The target is HmuV from an unclassified Marinobacterium, the ATP-binding protein of a hemin importer; the sequence used may be just one domain of it. The site is a largely hydrophobic surface of strands, loops and a stretch of helix, with charged residues around it.

Target sequence: MPVHPFKRHKVSVILQAYDVDLFGHFSELSQSLSKFNLDPDMNVSSLLLQAGHSSGADEVLFESRSERVKTQLLLESILQRPFKTLSRGERQRVQLACDLVSRPNEPSLILIEEPCTAMDAEFKRRTVELLRSFKEEGYAVVVTLQEASLASRMGDYFYLLGTQDSVVEGDHSVLTVAHLRQLFEVEVESAEPTEEGYPQFTVSGSSF

The binder is a nanobody, with residues numbered sequentially along the chain rather than by an antibody scheme.

Starting sequence: EVQLVESGGGLVQAGGSLRLSCVASGITYGLIFMAWYRQPPGNERDWVATIAAGYAFYADSVKGRFTVSRDNAKNTLYLQMNSLEPEDTATYYCWDSIKQIWGQGTLVTVSS

Modelled complex:
């Protein structure tokens, strides 16, 4: 278990106004940075196997983790396809799967950049469920996102990185129309909360 | 203007302690992704510790002896260094990932 005295068993979301490479400059975090390098000529099943080997997991634990990501991200029909032949959404799902399969078996920190940008609503929901399942196993998860409604459904703690070098941090209470309008300079409106009561947002009628 | 200013370096005997400070001026985003590096005399800069989204990470050589922390009210990143060894002698720098800027450094000398 990593020695990290706070924020264990949490999903922390960094909600940012535009795509900024926050983690790529910390080479010392490569074990915790979840971006697995994917060979575009390899098929999906071989990529998952390669990622599992990098984790150091024994065969039983690797198979269990591999099955979870295949099932949750609906990879079964594309396992034999080379990565380069996949759609953008399929590539993003495979990237996320490999990033997660490559994590050490012992709970640690998972850092994931922009896991959902090419996903439809169904796969965003599946990704929320998948990342929260890792949190329930004891991992600390840090994710960057650009959609506030998705952030609200995924996270327990938030860093709002606006366009003006300003940050608001806290629990769900920081996800307000006022903060989002100020930080992202868009006309944000409230939408119906989730069943759990988490806030949701729109811009021009579209989810934000 | 954004800048990082380190302080707290000095001469200390082996086994001693120092606390380094890195004051971030012109930064309002809460010291989310910052690190400490050190450069021993005549050597390359080595990573020491990182704070990222509330989590702390350490080089193996300093685990258990060094602690990184932040105080957002003071816009300051800290490095508490305990059980110092002569091999810890270096100029210590803080670095901010978001702005990709370095401080000027503060010298730590550990005598045997």
């Amino acid at each position: 278990m990593p020695v990290h005295p706070f924020k264990r068993h949490k999903v922390s979301v960094i909600l940012q106004a535009y795509d900024v490479d926050l983690f790529g400059h910390f080479s010392e975090l490569s074990q915790s940075l979840s971006k697995f390098n994917l060979d575009p000529d390899m098929n999906v099943s071989s990529l998952l196997l390669q990622a599992g080997h990098s984790s150091g997991a024994d065969e039983v634990l690797f198979e269990s983790r591999s099955e979870r990501v295949k099932t949750q991200l609906l990879l079964e029909s594309i396992l034999q396809r080379p990565f380069k032949t996949l759609s953008r959404g399929e590539r993003q799902r495979v990237q996320l799967a490999c990033d997660l399969v490559s994590r050490p078996n012992e709970p640690s920190l998972i850092l994931i950049e922009e896991p959902c940008t090419a996903m439809d609503a169904e796969f965003k929901r599946r990704t929320v469920e998948l990342l929260r399942s890792f949190k329930e196993e004891g991992y600390a998860v840090v994710v960057t996102l650009q959609e506030a409604s998705l952030a609200s459904r995924m996270g327990d703690y938030f860093y709002l990185l606006g366009t003006q070098d300003s940050v608001v941090e806290g629990d769900h209470s920081v996800l307000t129309v006022a903060h989002l309008r100020q930080l992202f300079e868009v006309e944000v409106e409230s939408a119906e909360p989730t069943e759990e009561g988490y806030p949701q947002f729109t811009v021009s009628g579209s989810s934000f | 203007e954004v800048q990082l200013v380190e302080s707290g370096g000095g001469l200390v005997q082996a086994g001693g302690s120092l606390r380094l400070s890195c004051v971030a001026s012109g930064i309002t985003y809460g010291l989310i992704f910052m690190a400490w590096y050190r450069q021993p005399p005549g050597n390359e800069r080595d990573w020491v510790a990182t704070i990222a989204a509330g989590y702390a990470f350490y080089a193996d050589s300093v685990k258990g002896r060094f602690t990184v922390s932040r105080d957002n009210a003071k816009n300051t990143l800290y490095l508490q260094m305990n059980s110092l060894e002569p091999e810890d002698t270096a100029t210590y720098y803080c670095w901010d990932s978001i702005k990709q800027i370095w401080g000027q450094g503060t010298l730590v000398t550990v005598s045997s």

Every structure and every change in binding here is computed, not measured. Each mutant is compared with the parent sequence, the best design up to that point.

At the outset, CDR1 lays I32 on the target's Y159 and V167, and F33 on its I14, L22, F23 and F26. In CDR2, Y55 covers the target's L109, A140 and V142, and F57 its L29 and L109. CDR3 lies along the target's L22, H25 and F26, while its K99 forms a salt bridge with the target's D165.

For the binder carrying Y29R+F33M+A35K+Y55H, predicted association is strongly disfavored relative to the parent sequence. No reliable pose emerges. The edits replace aromatics that met the target's V167, F26 and L109, among others, and put a charge at framework-adjacent position 35, near its F26. Lost hydrophobic packing is a plausible cause, though no single edit can be blamed.

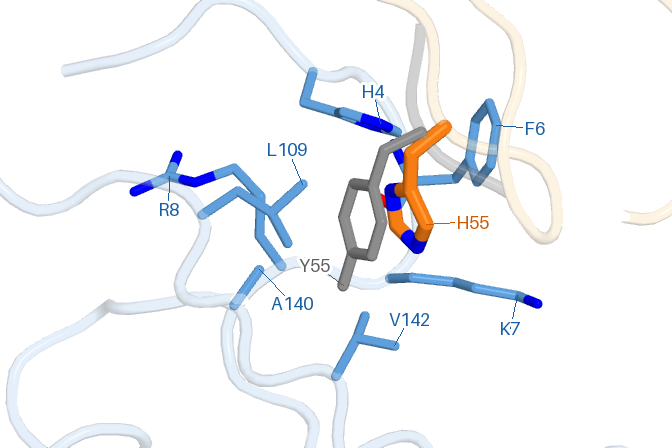
Y55H laid onto the parent pose near target L109, A140 and V142, with the old side chain gray, the new one orange and target residues blue. These views use one predicted model apiece and draw its polar contacts as dashes; a bond that most other predictions lack is treated as absent in the text.

With G30S+S97K, the binder is predicted to bind more readily. S30 gives CDR1 a contact with the target's V167 that glycine lacked. K97 gives up serine's hydrogen bond to the target's L22 backbone but lies against its H25 and F26, probably using lysine's long aliphatic stem. The binder's I98 also reaches the target's L161, while its T28 and Y29 leave D165. Both edits enter the parent sequence.

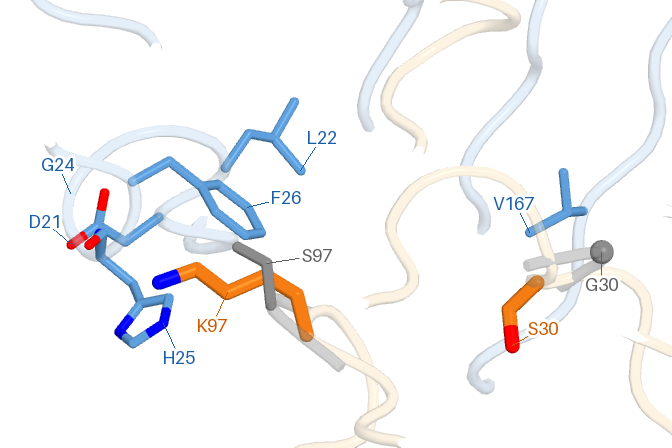
S97K and G30S with target L22, H25, F26 and V167.

The T50I+A56L variant is expected to be less able to bind. In the parent, the binder's T50 hydrogen-bonds to the target's E28; isoleucine still touches E28 and F26 but has no hydroxyl to offer the carboxylate. L56 only grazes the target's N-terminus, and the binder's A53 leaves Y159. The lost hydrogen bond may be part of the cost.

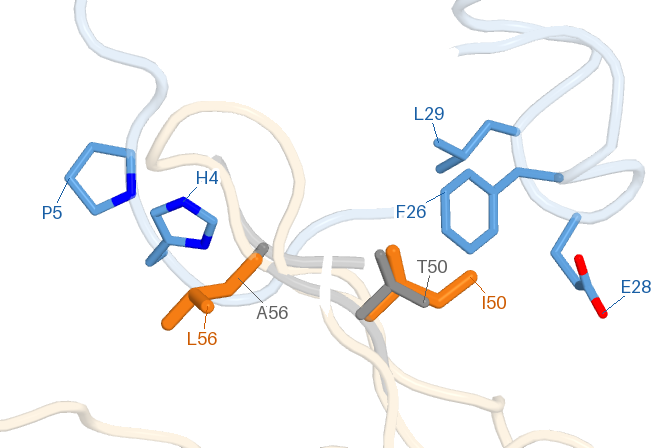
T50I and A56L with target H4, F26 and E28.

For F57G+Y58W+K99Q, computed association is far less favorable, and the complex cannot be placed with confidence. Glycine removes the CDR2 ring that covered the target's P2, L29 and L109, tryptophan enlarges the residue on its V3, and glutamine removes the positive charge beside its D165. I suspect the missing ring most, but it is not tested alone.

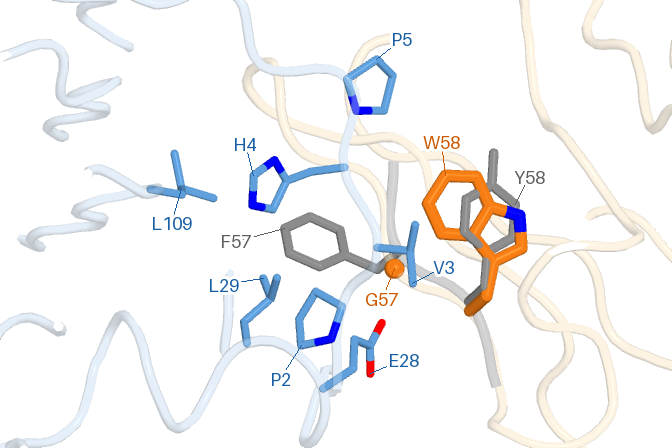
F57G and Y58W laid onto the parent pose near target P2, V3, L29 and L109.

Given S30L+I32L+I98Y, the binder is predicted to bind much less readily, again without a dependable pose. All the edited residues faced the target's strands, at Y159, L161 and V167. The extra bulk at positions 30 and 98 could crowd that surface.

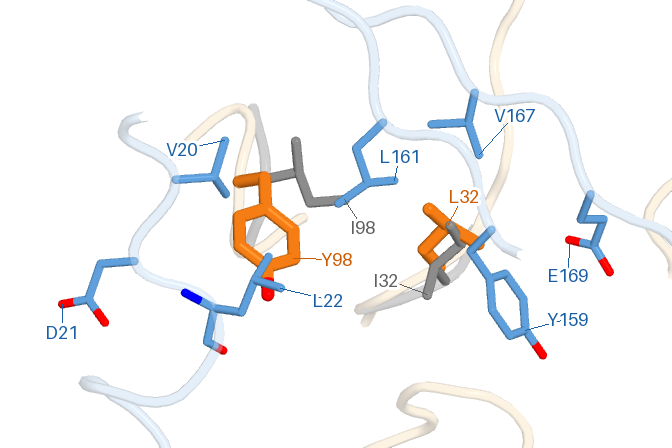
I32L and I98Y laid onto the parent pose near target Y159, L161 and V167.

F33L+F57V+K99E is expected to leave the binder far less able to bind, and no convincing complex forms. The rings on the target's F23 and F26 and on its L29 and L109 become smaller aliphatic groups, and a carboxylate replaces the lysine beside its D165. Thinner packing and charge repulsion could both contribute.

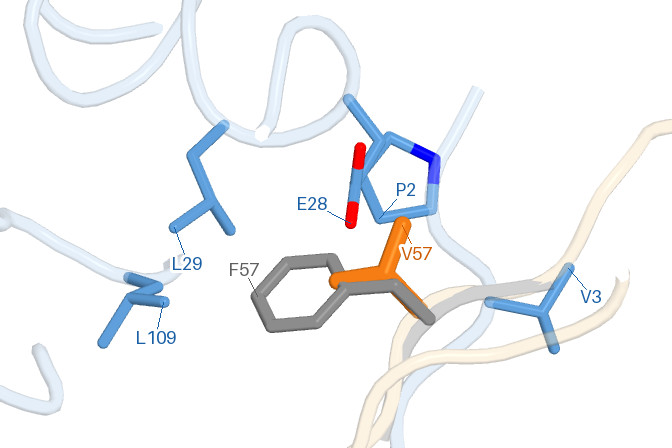
F57V laid onto the parent pose near target P2, L29 and L109.

With S30N+I32L+K97W, modelled association is strongly disfavored and the pose is uncertain. The CDR1 edits alter residues on the target's V167 and Y159, while CDR3 exchanges a flexible lysine for a rigid indole, which may not fit against the target's H25 and F26.

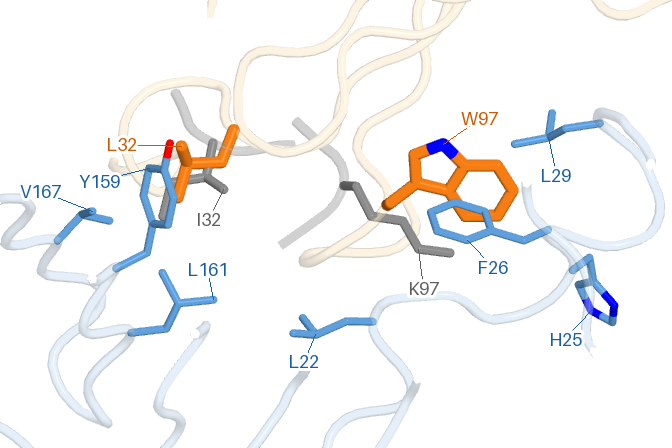
K97W and I32L laid onto the parent pose near target H25, F26 and Y159.

Carrying I32L+K99R, the binder is predicted to bind about as before. L32 keeps the target's Y159 and trades V167 for I14. R99 stays on the target's D165 and adds a hydrogen bond to its backbone. The binder's K97 gains a salt bridge with the target's E28, while its T50 and F57 lose some packing. The parent sequence stands, but leucine at 32 looks tolerable, which points to its companions in the earlier mutants.

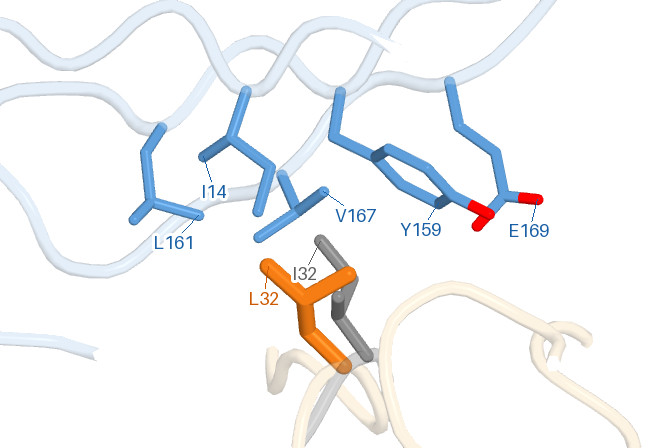
I32L with target I14, Y159 and V167.

The Y29F+K97N+K99R variant is expected to be less able to bind. F29 only brushes the target's D165, where tyrosine had no stable contact. N97 keeps H25 and F26 and bonds to the target's L22 backbone, and R99 behaves as before. However, the binder's T50 loses its hydrogen bond to the target's E28, the charge at 97 is gone, and F57 leaves the target's P2. The new backbone bonds evidently do not compensate.

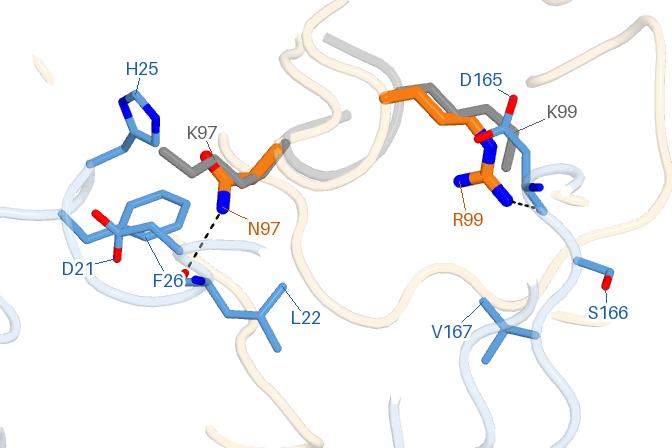
K97N and K99R with target L22, H25, F26 and D165.

For I32K+A35Y+G54Y+K99H, predicted association falls far below the parent's, with no trustworthy pose. Lysine puts a charge where isoleucine lay on the target's Y159 and V167, tyrosines replace tiny residues that made little or no contact, and histidine weakens the charge near its D165. Burying the lysine could be costly, but the effects cannot be separated.

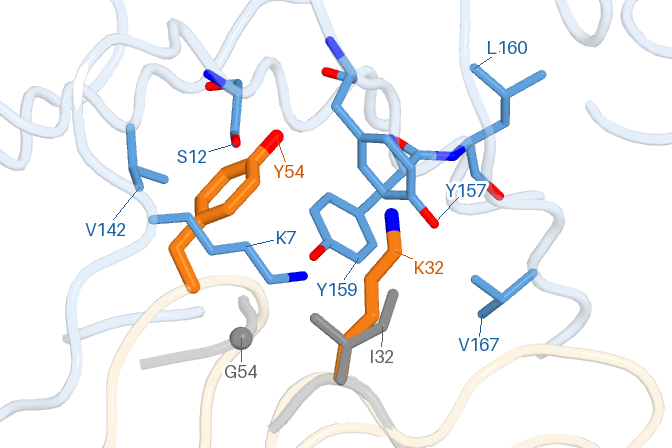
I32K and G54Y laid onto the parent pose near target K7, Y159 and V167.

With I32S+F57D, the binder is predicted to bind far less readily and finds no settled pose. Both edits make a hydrophobic contact polar, one on the target's Y159 and V167, the other on its L29 and L109. The aspartate would also sit near the target's E28. These patches seem to need nonpolar cover.

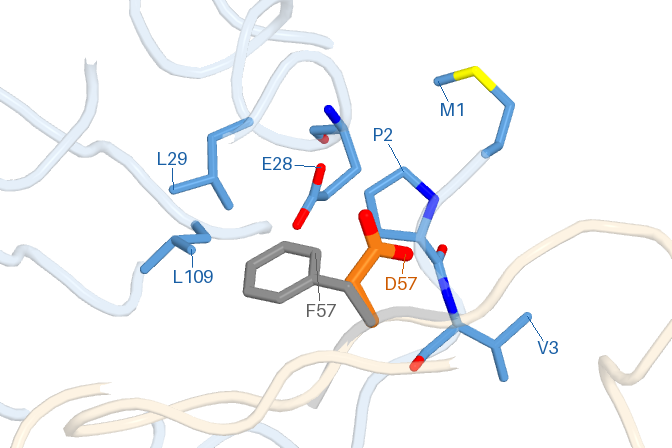
F57D laid onto the parent pose near target E28, L29 and L109.

Y29S+A52L+A56G is expected to leave the binder better able to bind. In CDR2, A52 made no lasting contact, whereas L52 reaches the target's F23, L29 and L111, apparently filling unused hydrophobic space. S29 touches the target's V167, and G56 stays clear. The pose shifts: the binder's F33 moves from the target's I14 and F23 toward its L29, and K97 pairs with the target's E28. The leucine is the most tempting explanation, though it is not isolated. All three edits are carried forward.

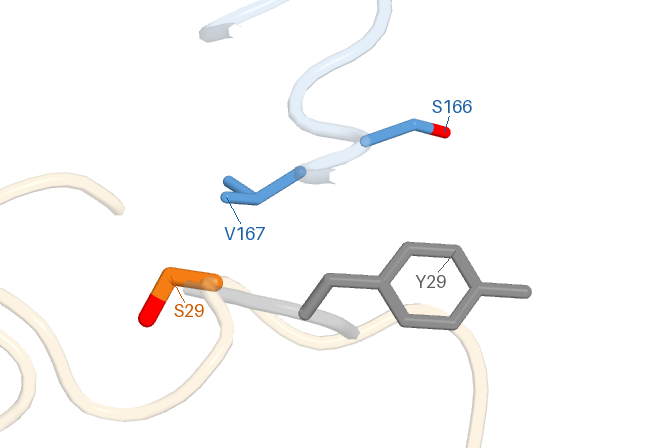
Y29S with target S166 and V167.

For the binder carrying F57K+K97F, predicted association is heavily disfavored, and no reliable pose is found. The swap puts a charge on the target's L29 and L109 and removes the salt bridge to its E28. Each side chain seems to land where the other's chemistry is wanted.

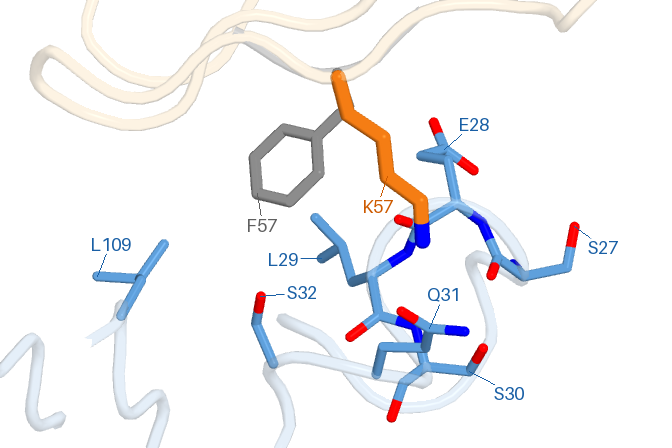
F57K laid onto the parent pose near target E28, L29 and L109.

Given A53P+Y55H+K97S+K99Q, the binder is predicted to bind much less readily. It adopts a different pose, with P53 and H55 both hydrogen-bonding to the target's F6 backbone. H55 keeps the target's L109 but loses the A140 and V142 that tyrosine covered. S97 trades the E28 salt bridge for a bond to the target's L22 backbone, and Q99 hydrogen-bonds to its D165. The new polar bonds seem a poor exchange for the lost packing and charge.

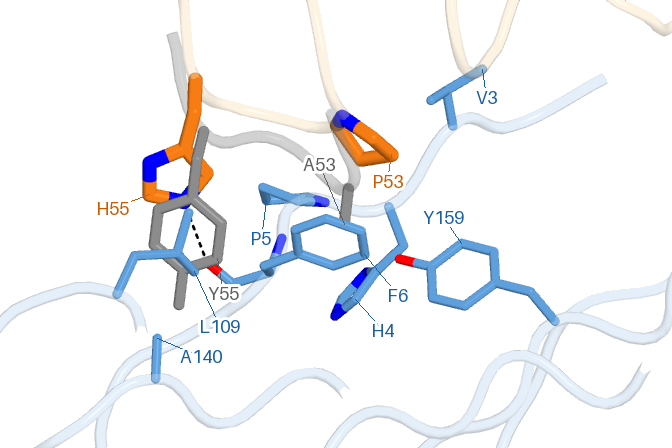
Y55H and A53P with target P5, F6, L109 and A140.

The I32L+G54E+I98V+K99R variant is expected to be better able to bind. G54 only skimmed the target's H4, but E54 forms salt bridges with its K7 and K10. L32 adds the target's V167 to I14 and Y159, V98 moves from its L161 to D165, and R99 bonds to the D165 backbone. The binder's S30 also gains a backbone-to-backbone hydrogen bond with the target's V167. Since I32L+K99R was neutral in an earlier parent, the glutamate is a likely contributor, though I98V accompanies it. This mutant becomes the parent sequence.

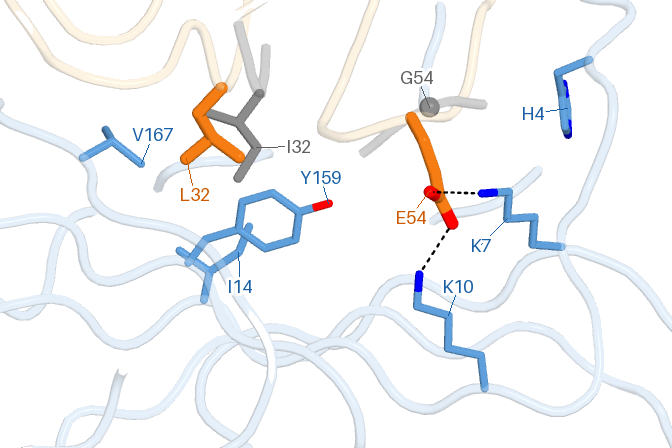
I32L and G54E with target K7, K10, I14, Y159 and V167.

With S29N+A53V, computed association is strongly disfavored. N29 now makes the backbone hydrogen bond to the target's V167, while the binder's S30 loses it and L32 leaves V167. V53 rests on the target's Y159 just as alanine did. CDR1 may be sitting less well along the strand, but these modest changes hardly explain so large a drop.

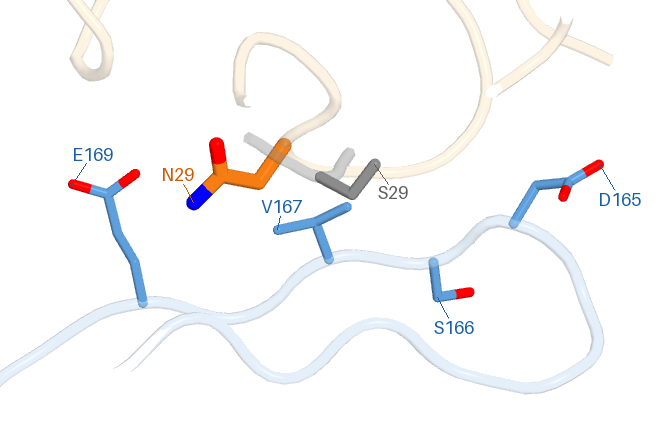
S29N with target D165, S166, V167 and E169.

Carrying S29R+F57L, the binder is predicted to bind far less readily. L57 keeps only the target's L109, losing the P2 and L29 that phenylalanine spanned, and R29 makes only a glancing contact with V167. The pose shifts, and the binder's S30 and L32 lose their backbone bond and packing, respectively, with the target's V167. Hydrophobicity alone may not suffice at 57, although the arginine could share the blame.

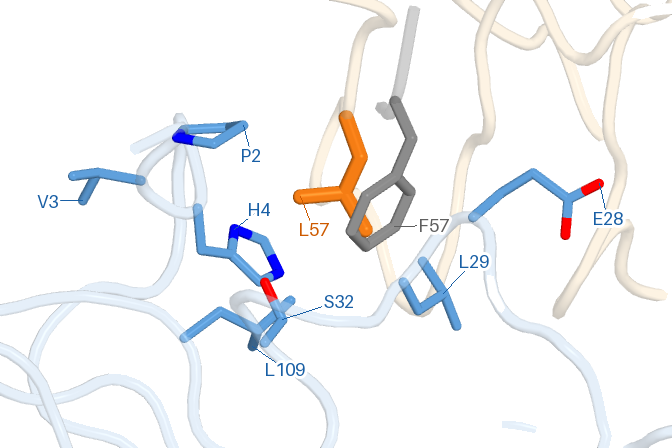
F57L with target P2, L29 and L109.

The best design overall combines Y29S+G30S+I32L+A52L+G54E+A56G+S97K+I98V+K99R. It is predicted to bind far better than the start, with a confidently modelled interface.

Final sequence: EVQLVESGGGLVQAGGSLRLSCVASGITSSLLFMAWYRQPPGNERDWVATILAEYGFYADSVKGRFTVSRDNAKNTLYLQMNSLEPEDTATYYCWDKVRQIWGQGTLVTVSS

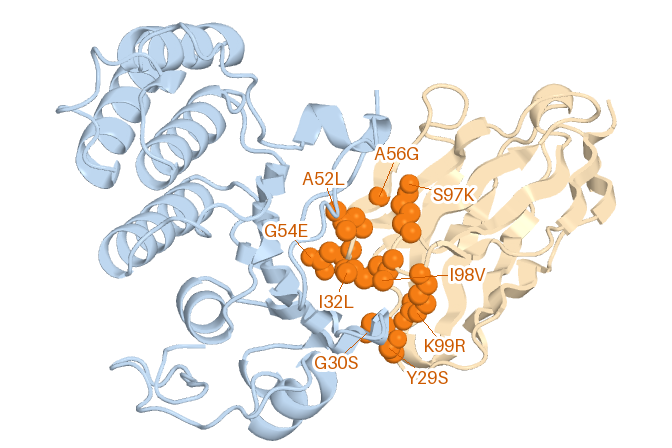
The final complex, with the target pale blue, the binder pale orange and side chains that differ from the start as orange spheres.

The predictions favor a hydrophobic center, supplied by the binder's CDR1 and CDR2. That means leucine or isoleucine at 32 on the target's I14, Y159 and V167; phenylalanine at 33 on its L22, F26 and L29; leucine at 52 on its F23 and L111; tyrosine at 55 on its F6, L109, A140 and V142; and phenylalanine at 57 on its P2, L29 and L109.

Around that center they favor complementary polar groups: the binder's E54 facing the target's K7 and K10, T50 and K97 facing its E28, framework R70 facing its E169, and arginine or lysine at 99 beside its D165. Small residues suit binder positions 29, 30 and 53, with S30 bonding to the target's V167 backbone and to E169.

What they suggest avoiding is replacing the rings at 33, 55 or 57, making 32 polar, removing the positive charge at 97 or 99, or adding bulk at 30 or 53. Since the edits always come in groups, these preferences are inferences from combinations.